# An antibody Fv against a winged helix regulator

A lysine follows a proline in a short loop between two strands of the target, a winged helix family transcriptional regulator from Erysipelotrichaceae. The pair offers a flexible positive charge beside a rigid, nonpolar ring.

Target, possibly one domain of the protein: MMTNYPSKSRYVALEGAIVYDSQTQTIRTPKTIVALTPSERRIVRRLVENQGEVVSREQLMLDLWNTSEYIGEGTLTTHISRLRRKLKRQIGCGLIQTVKGKGYKLPKR

Starting Fv: VH: EVQLVQSGAEVKKPGASVKVSCKASGYTFTSNYMHWVRQAPGQGLEWMGRINPNSGDTNYAQKFQGRVTMTRDTSISTAYMELSRLRSDDTAVYYCARNGFFYWGQGTLVTVSS VL: QSVLTQPPSVSEAPRQRVTISCSGSSSNMGGDAIHWYQQLPGKAPKLLIYYNNLRSAGVSDRFSGSKSGTSASLAISGLQSEDEADYYCAADSDNSPGLVFGGGTKLTVL

Modelled complex:
């Protein structure tokens, strides 16, 4: 494993002047940092890794709870809703788009 | 659509104070710091300070400490910057800018002359 | 306070490429993100480049940014007359509540 060759860019462009900082696992604007809880980090990381593509609810549930059969499908919706509200409150943009019947995505710039 | 609309131009004498307003719309006013930046004629941009509109907490650049006061009125989504004991070298355009520095007010010219 | 040094002016012919430099110390650029602003006469600054090399929404790909150590650059290719403006770099430190602006560079397209 070659751990010291260049990796992906530290800052991943999101909507507007918002970035994902892959080194600190935070969402940022100039002069604002949104810290993420462990579950929020798992959601955001998956969405950023697949930016522009739909990530299924099943995949996000596996990331959060290591099972898609958990009765927490309503719990996933709650996590996404809370995260979206937190982002709107702190940086003015909810970022995460619901794709009805399929899952969620972070749009490309 | 996010907008920051500032109060109109002012002419002041040395020793007076000026209070510039910045009315925000199109977002939750209390969710973002508001910054103030000034620009003297023919000069560059100079950060003056910021206010957390939720708590009212401020940070001021050292140069303005003791002369600047930043406040807000959350009921009308408006931030204020007051500069006291004005001097002729305080003549400048004063801007408000929301955290992110993507959205700026249109600027307010303050002229200080004897 | 930290100082970011920019050339006071640069000029270049239409359709050519120009580079605007921004130099600082390790205390204000070594680990800091650099942003770039365009200011047209009589207008508020407009964010062009943020976090060293990311283009703001609606900004042409003729504009690009880079950073290496204590030096950053804004490059503009395919110069057009509407690119005539003042350009500012700004350092964004987690240890500071505000941006530190460079002195600005006036671009003339001849």
């Amino acid at each position: 494993m070659m751990t010291n060759y260049p990796s992906k860019s530290r800052y991943v462009a999101l909507e507007g002047a918002i970035v994902y900082d892959s080194q600190t696992q935070t969402i940022r604007t100039p002069k604002t940092i949104v810290a993420l809880t462990p579950s929020e980090r798992r959601i955001v990381r998956r969405l950023v890794e697949n930016q522009g593509e739909v990530v299924s609810r099943e995949q996000l549930m596996l990331d959060l709870w290591n099972t898609s059969e958990y009765i927490g499908e309503g719990t996933l919706t709650t996590h996404i809703s809370r995260l979206r509200r937190k982002l709107k409150r702190q940086i003015g943009c909810g970022l995460i788009q619901t794709v009805k019947g399929k899952g969620y995505k972070l749009p490309k710039r | 659509e996010v907008q920051l609309v500032q109060s109109g131009a002012e002419v002041k004498k040395p020793g007076a104070s000026v209070k510039v307003s910045c009315k925000a719309s199109g977002y939750t006013f209390t969710s973002n710091y508001m910054h103030w930046v000034r620009q003297a004629p023919g000069q560059g941009l100079e950060w003056m300070g910021r206010i957390n509109p939720n708590s009212g907490d401020t940070n001021y650049a050292q140069k303005f400490q003791g002369r600047v006061t930043m406040t807000r009125d959350t009921s009308i989504s408006t931030a204020y910057m007051e500069l006291s004991r004005l001097r002729s070298d305080d003549t400048a355009v004063y801007y408000c800018a929301r955290n992110g520095f993507f959205y700026w007010g249109q600027g307010t010219l303050v002229t200080v002359s004897s | 306070q930290s100082v970011l040094t920019q050339p006071p002016s640069v000029s270049e012919a239409p359709r050519q490429r120009v580079t605007i430099s921004c130099s600082g110390s390790s205390s204000n650029m070594g680990g800091d993100a650099i942003h770039w602003y365009q200011q047209l006469p009589g207008k508020a600054p407009k964010l062009l480049i943020y976090y060293n090399n990311l283009r703001s929404a609606g900004v042409s790909d003729r504009f690009s940014g880079s950073k290496s150590g204590t030096s950053a650059s804004l490059a503009i290719s395919g110069l057009q007359s509407e690119d005539e403006a003042d350009y500012y770099c700004a350092a964004d430190s987690d240890n500071s509540p505000g941006l530190v602006f460079g002195g600005g560079t006036k671009l003339t397209v001849l």

Nothing was measured in a laboratory: all structures and effects on binding were computed. Each mutant was built on, and compared with, the best design so far, called the template. Binder residues are marked heavy or light and numbered sequentially along each chain; unmarked residues are the target's.

## The CDR loops

The starting Fv could not be placed reliably on the target, so its contacts were unknown. The first mutant had phenylalanine in place of heavy Asn99 and glutamate in place of light Asp92. The prediction was that these changes may render the binder less potent. Its placement remained uncertain.

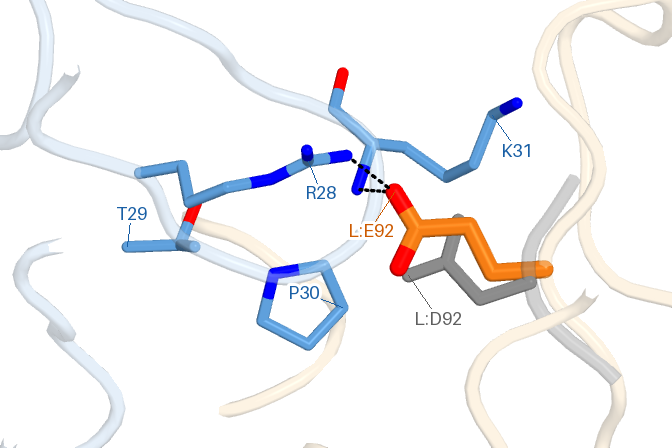
Glutamate in place of light Asp92 near Arg28 to Lys31, with the old side chain gray, the new orange and target residues blue. These views use one predicted model apiece and draw its polar contacts as dashes; some don't hold up in repeat predictions, and the text doesn't count them.

Next examined were glutamine in place of light His35 and tryptophan in place of light Ser56, neither with known partners. Predicted binding was diminished, and again no dependable structure emerged to explain why.

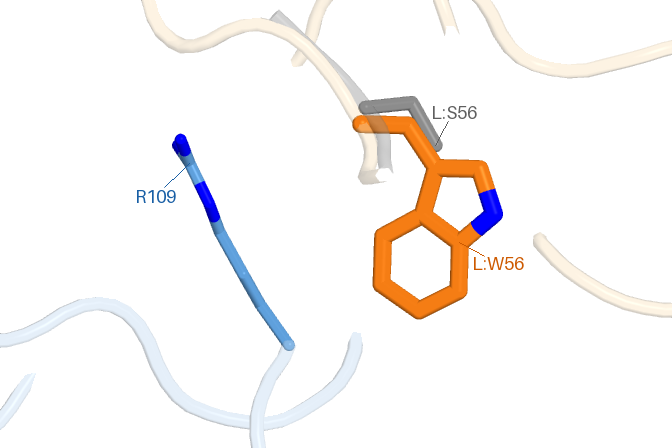
Tryptophan in place of light Ser56 near Arg109, with the old binder laid onto the new pose.

Leucine in place of heavy Phe102 and glycine in place of light Pro97, both in CDR3 loops, were evaluated together. The computed call was unfavorable. The complex stayed unresolved, and the starting Fv remained the template.

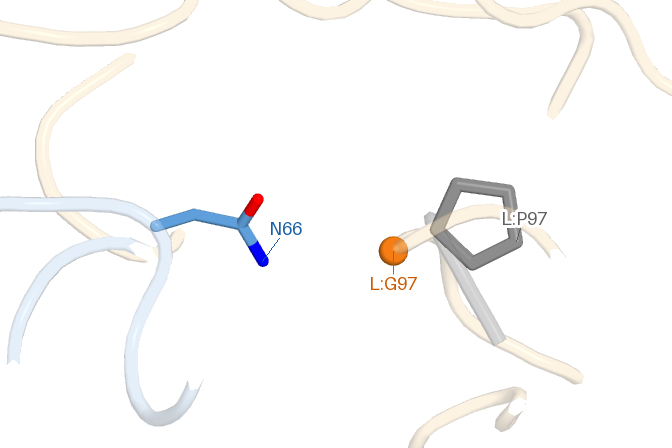
Glycine in place of light Pro97 near Asn66, with the old binder laid onto the new pose.

## Light CDR2 and its neighbors

Another mutant carried phenylalanine in place of both light Tyr50, in the framework, and light Leu54, in CDR2; neither had established contacts. By the model's reckoning it was a far stronger binder, and it became the template. A defined complex appeared, with light Phe50 against Ala17, Val19 and Arg109, and light Phe54 against Tyr11, Ala13 and Val19. The rings probably suited this largely nonpolar strand surface, though their contributions could not be separated.

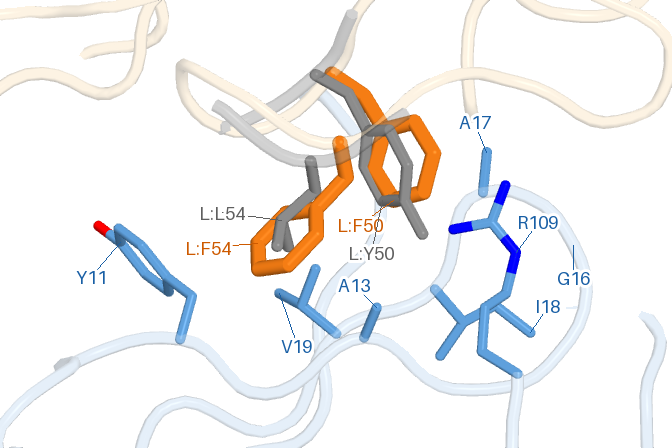
Phenylalanine in place of light Tyr50 and light Leu54, with Tyr11, Ala13, Ala17, Val19 and Arg109.

Aspartate in place of heavy Asn99 came with phenylalanine in place of light Tyr51. The asparagine had hydrogen-bonded to Thr32; the tyrosine had lain against Tyr11, Val19, Arg28, Thr29 and Pro30, bonding to the Thr29 backbone. The model suggested that the pair may render the binder more potent, and both were carried forward. Heavy Asp99 kept its bond, and light Phe51 kept the packing without the bond. An acid near Lys31 may have helped, as may sparing a hydroxyl the cost of leaving water.

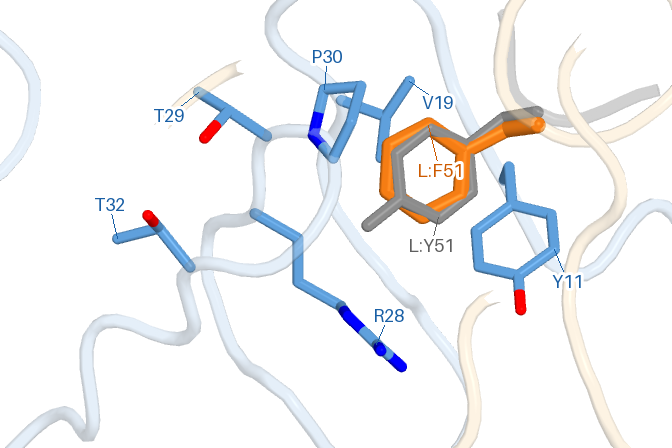
Phenylalanine in place of light Tyr51, among Tyr11, Val19 and Arg28 to Pro30.

## The heavy-chain loops and light CDR3

Alanine in place of heavy Gly100 was examined with threonine in place of light Pro97. The glycine had made a backbone-to-backbone hydrogen bond with Pro30, while the proline had only grazed Lys31. Predicted binding was greatly diminished, and the placement became unreliable. Perhaps the close backbone approach left no room for a methyl group.

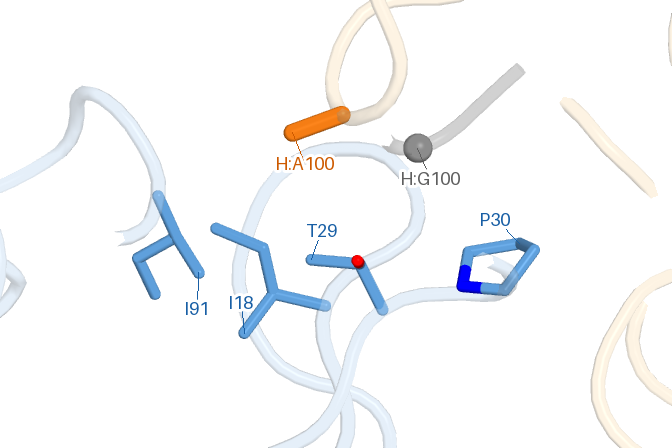
Alanine in place of heavy Gly100, near Ile18, Thr29, Pro30 and Ile91.

Alanine in place of heavy Gly100 was evaluated again, with serine in place of both light Phe54, which had covered Tyr11, Ala13 and Val19, and light Gly98, which had brushed Lys31. The computed call was strongly unfavorable, with no trustworthy complex. Suspicion of the alanine grew, but losing a ring from the nonpolar patch was an equally plausible cause.

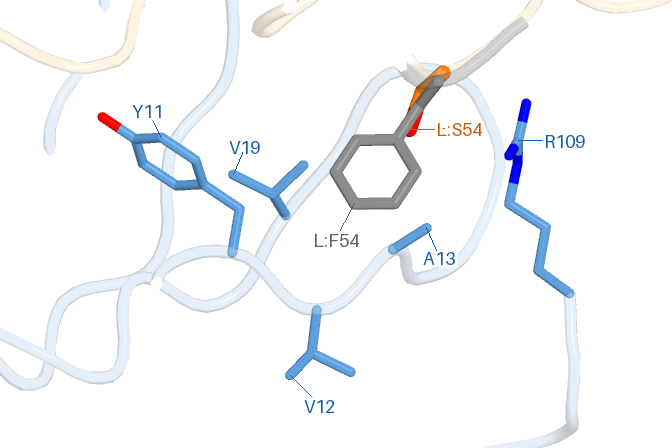
Serine in place of light Phe54 near Tyr11, Ala13 and Val19, with the mutant laid onto the template's pose.

The next mutant combined phenylalanine in place of heavy Ser31, tyrosine in place of heavy Phe101 and lysine in place of light Asn53. The serine had touched Arg89 and bonded to its backbone, heavy Phe101 had rested against Lys31, and the asparagine had lacked a steady partner. The model reckoned this a stronger binder, making it the template. Heavy Phe31 lay against Arg89 without the bond, heavy Tyr101 still met Lys31, and light Lys53 grazed Ser9. Aromatic faces suit long, positively charged side chains, a possible explanation, but no change was tested alone.

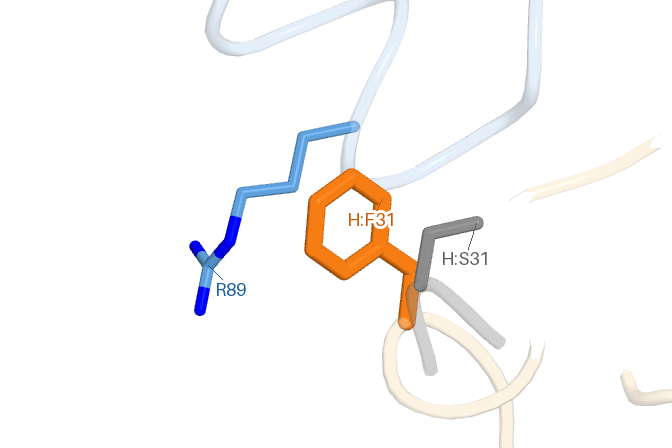
Phenylalanine in place of heavy Ser31, beside Arg89.

Serine in place of light Asn95, which had no steady contact, was paired with asparagine in place of light Ser96, whose backbone had bonded to Lys31. The prediction was that they may leave the binder about equally potent, and the template stood. Light Ser95 found no partner and light Asn96 kept the backbone bond, so these side chains probably mattered little.

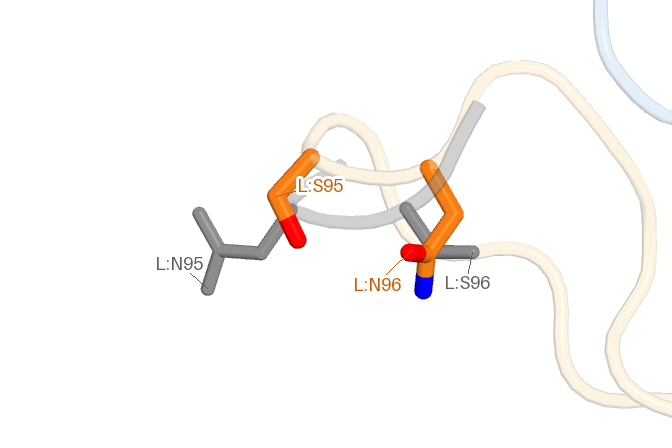
Serine in place of light Asn95 and asparagine in place of light Ser96, with no target residue close enough to draw.

## Contacts with the target's strands and lysine loop

Valine in place of light Phe50, leucine in place of light Ala57 and alanine in place of light Asp92 were examined together. The phenylalanine had covered Ala17, Val19 and Arg109, and light Ala57 had skimmed Arg109. The aspartate had touched Pro30 and held Lys31 through a salt bridge and a bond to its backbone. Predicted binding fell sharply, and the complex was no longer defined. Removing a ring and a charge pair plausibly weakened two anchors at once.

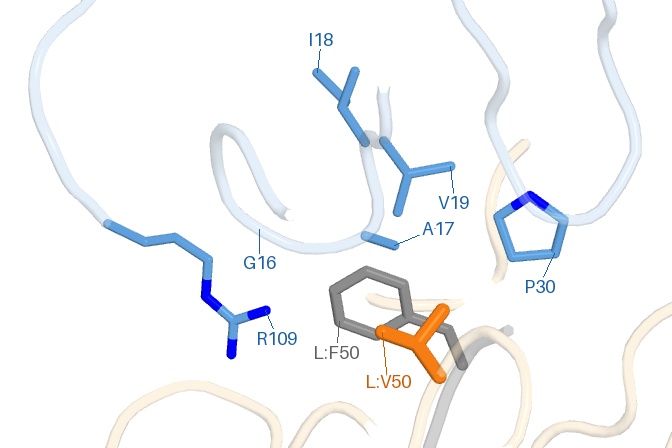
Valine in place of light Phe50, near Ala17, Val19, Pro30 and Arg109.

Another evaluation joined leucine in place of heavy Asp99, valine in place of light Phe51 and aspartate in place of light Ser96. Heavy Asp99 had touched Lys31 and bonded to Thr32, the ring had spanned Tyr11, Val19 and Arg28 to Pro30, and the serine's backbone had bonded to Lys31. The computed call was very unfavorable. That backbone bond survived, but light Val51 only grazed Arg28, and heavy Leu99 met Ile91 and Gly92 instead. Other contacts shifted too, suggesting that the Fv had slipped.

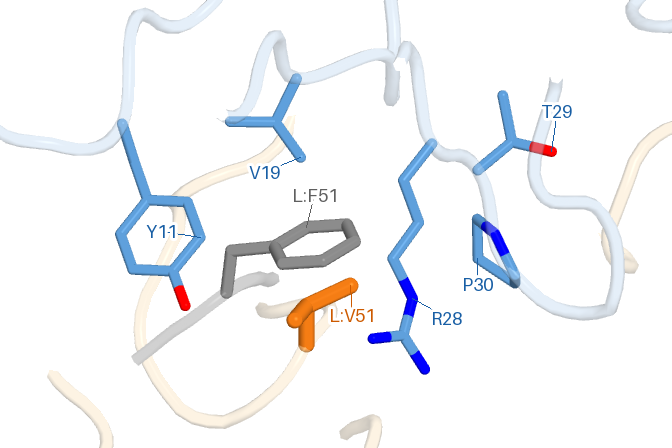
Valine in place of light Phe51, with Tyr11, Val19 and Arg28 to Pro30.

Tyrosine in place of light Phe51, the ring spanning that same patch, accompanied serine in place of light Gly98, at the fringe of Lys31. By the model's reckoning this was a much weaker binder. The tyrosine regained the Thr29 backbone bond but lost Pro30, while the serine still brushed Lys31. Such small differences did not readily explain so large a drop.

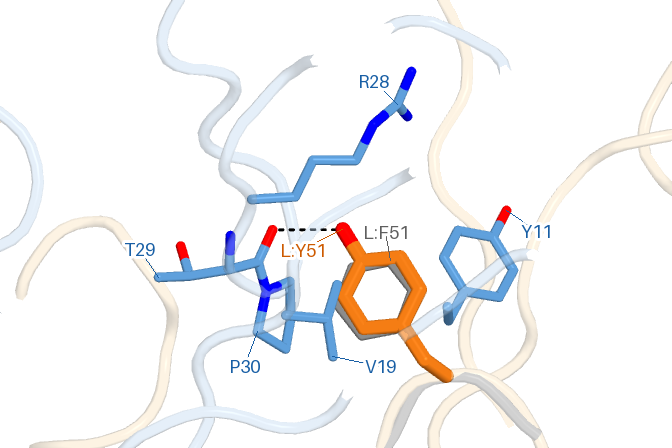
Tyrosine in place of light Phe51, with Tyr11, Val19 and Arg28 to Pro30.

One mutant put tyrosine in place of both light His35 and light Ser96, and leucine in place of light Ser56. These had respectively lain against Pro30, bonded through the backbone to Lys31, and grazed Arg109. The model indicated that the changes may render the binder far less potent. No reliable complex remained; three larger side chains may have crowded the interface.

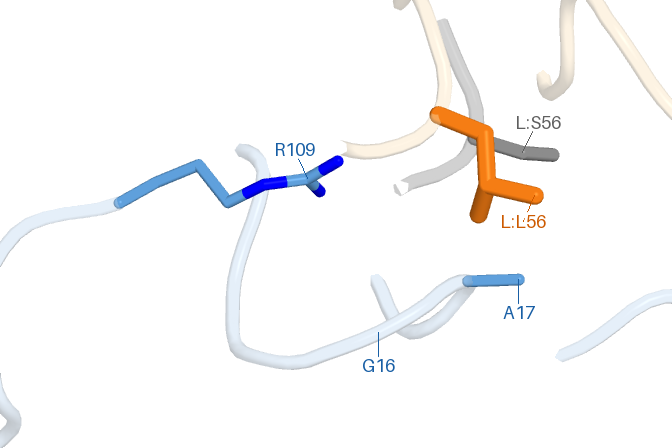
Leucine in place of light Ser56, near Gly16, Ala17 and Arg109.

Tryptophan in place of light Phe54, the cover for Tyr11, Ala13 and Val19, was examined with phenylalanine in place of light Asp94, which had formed a salt bridge with Arg28. Predicted binding was greatly diminished, and the placement was uncertain. An oversized ring, the lost charge pair or both could have been responsible.

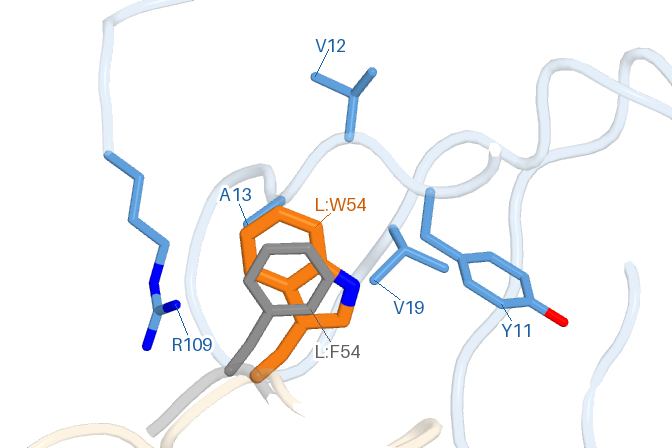
Tryptophan in place of light Phe54 near Tyr11, Ala13 and Val19, with the mutant laid onto the template's pose.

Valine in place of light Phe50, the partner of Ala17, Val19 and Arg109, was evaluated with arginine in place of light Lys53, which had grazed Ser9. The computed call was strongly unfavorable. The arginine hydrogen-bonded to Ser9, while the valine touched Ala17 and Pro30 but lost Val19 and Arg109. Valine was probably too short, consistent with the earlier mutant carrying it.

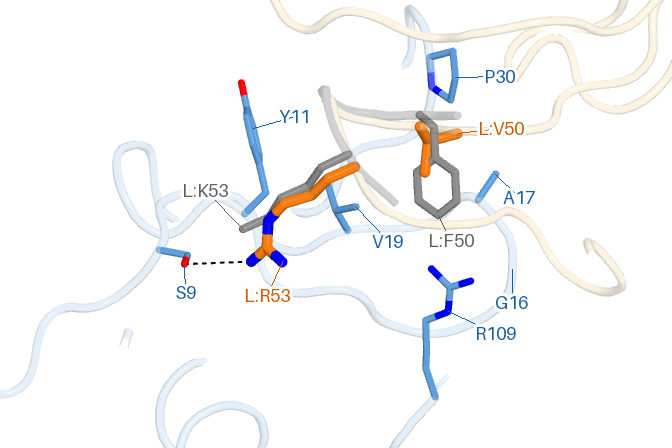
Valine in place of light Phe50 and arginine in place of light Lys53, with Ser9, Ala17, Val19, Pro30 and Arg109.

Tyrosine in place of light Phe51, on the patch from Tyr11 to Pro30, was also paired with asparagine in place of light Asp92, the salt-bridge partner of Lys31. The model reckoned this a far weaker binder. The tyrosine kept the packing and bonded to the Thr29 backbone. The asparagine touched Lys31 and bonded to the Pro30 backbone, but the salt bridge vanished, as did the backbone bond from light Ser93 to Lys31. The new bonds apparently could not compensate for the lost charge or a poorly accommodated hydroxyl.

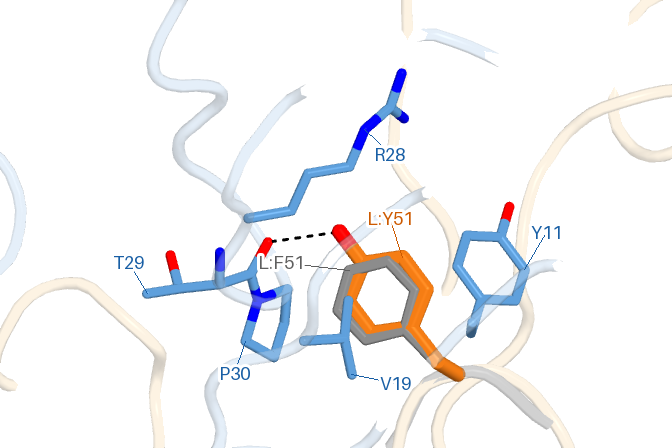
Tyrosine in place of light Phe51, beside Tyr11, Val19 and Arg28 to Pro30.

## What the target wants

The best design carried heavy Phe31, Asp99 and Tyr101 with light Phe50, Phe51, Lys53 and Phe54. It had a confidently modelled interface and was predicted to bind far better than the start.

Final Fv: VH: EVQLVQSGAEVKKPGASVKVSCKASGYTFTFNYMHWVRQAPGQGLEWMGRINPNSGDTNYAQKFQGRVTMTRDTSISTAYMELSRLRSDDTAVYYCARDGYFYWGQGTLVTVSS VL: QSVLTQPPSVSEAPRQRVTISCSGSSSNMGGDAIHWYQQLPGKAPKLLIFFNKFRSAGVSDRFSGSKSGTSASLAISGLQSEDEADYYCAADSDNSPGLVFGGGTKLTVL

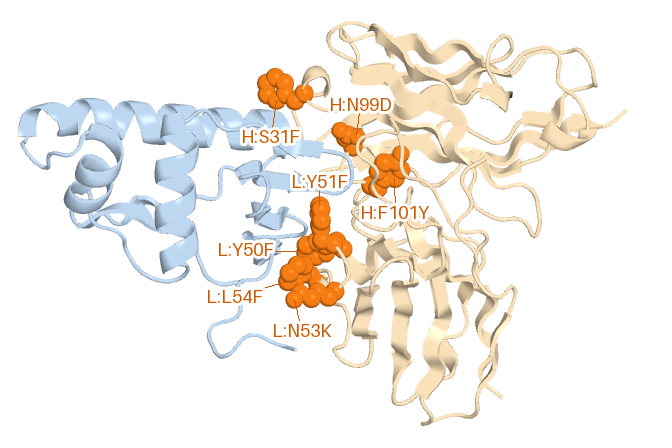
The whole final complex, with the target pale blue, the binder pale orange and side chains differing from the start as orange spheres.

Because changes always came in groups, preferences at single positions remain inferences. The predictions favor phenylalanines at light 50, 51 and 54, covering the nonpolar surface around Tyr11 and Val19. They favor acids at light 92 for Lys31, light 94 for Arg28 and heavy 99 beside Lys31 and Thr32. Around Pro30 they favor heavy Gly100 and light His35, with aromatic rings at heavy 101 and 31 against Lys31 and Arg89.

The predictions argue against shrinking the three light-chain rings, enlarging light Phe54, restoring the hydroxyl at light 51, removing the acids, or adding a side chain at heavy 100.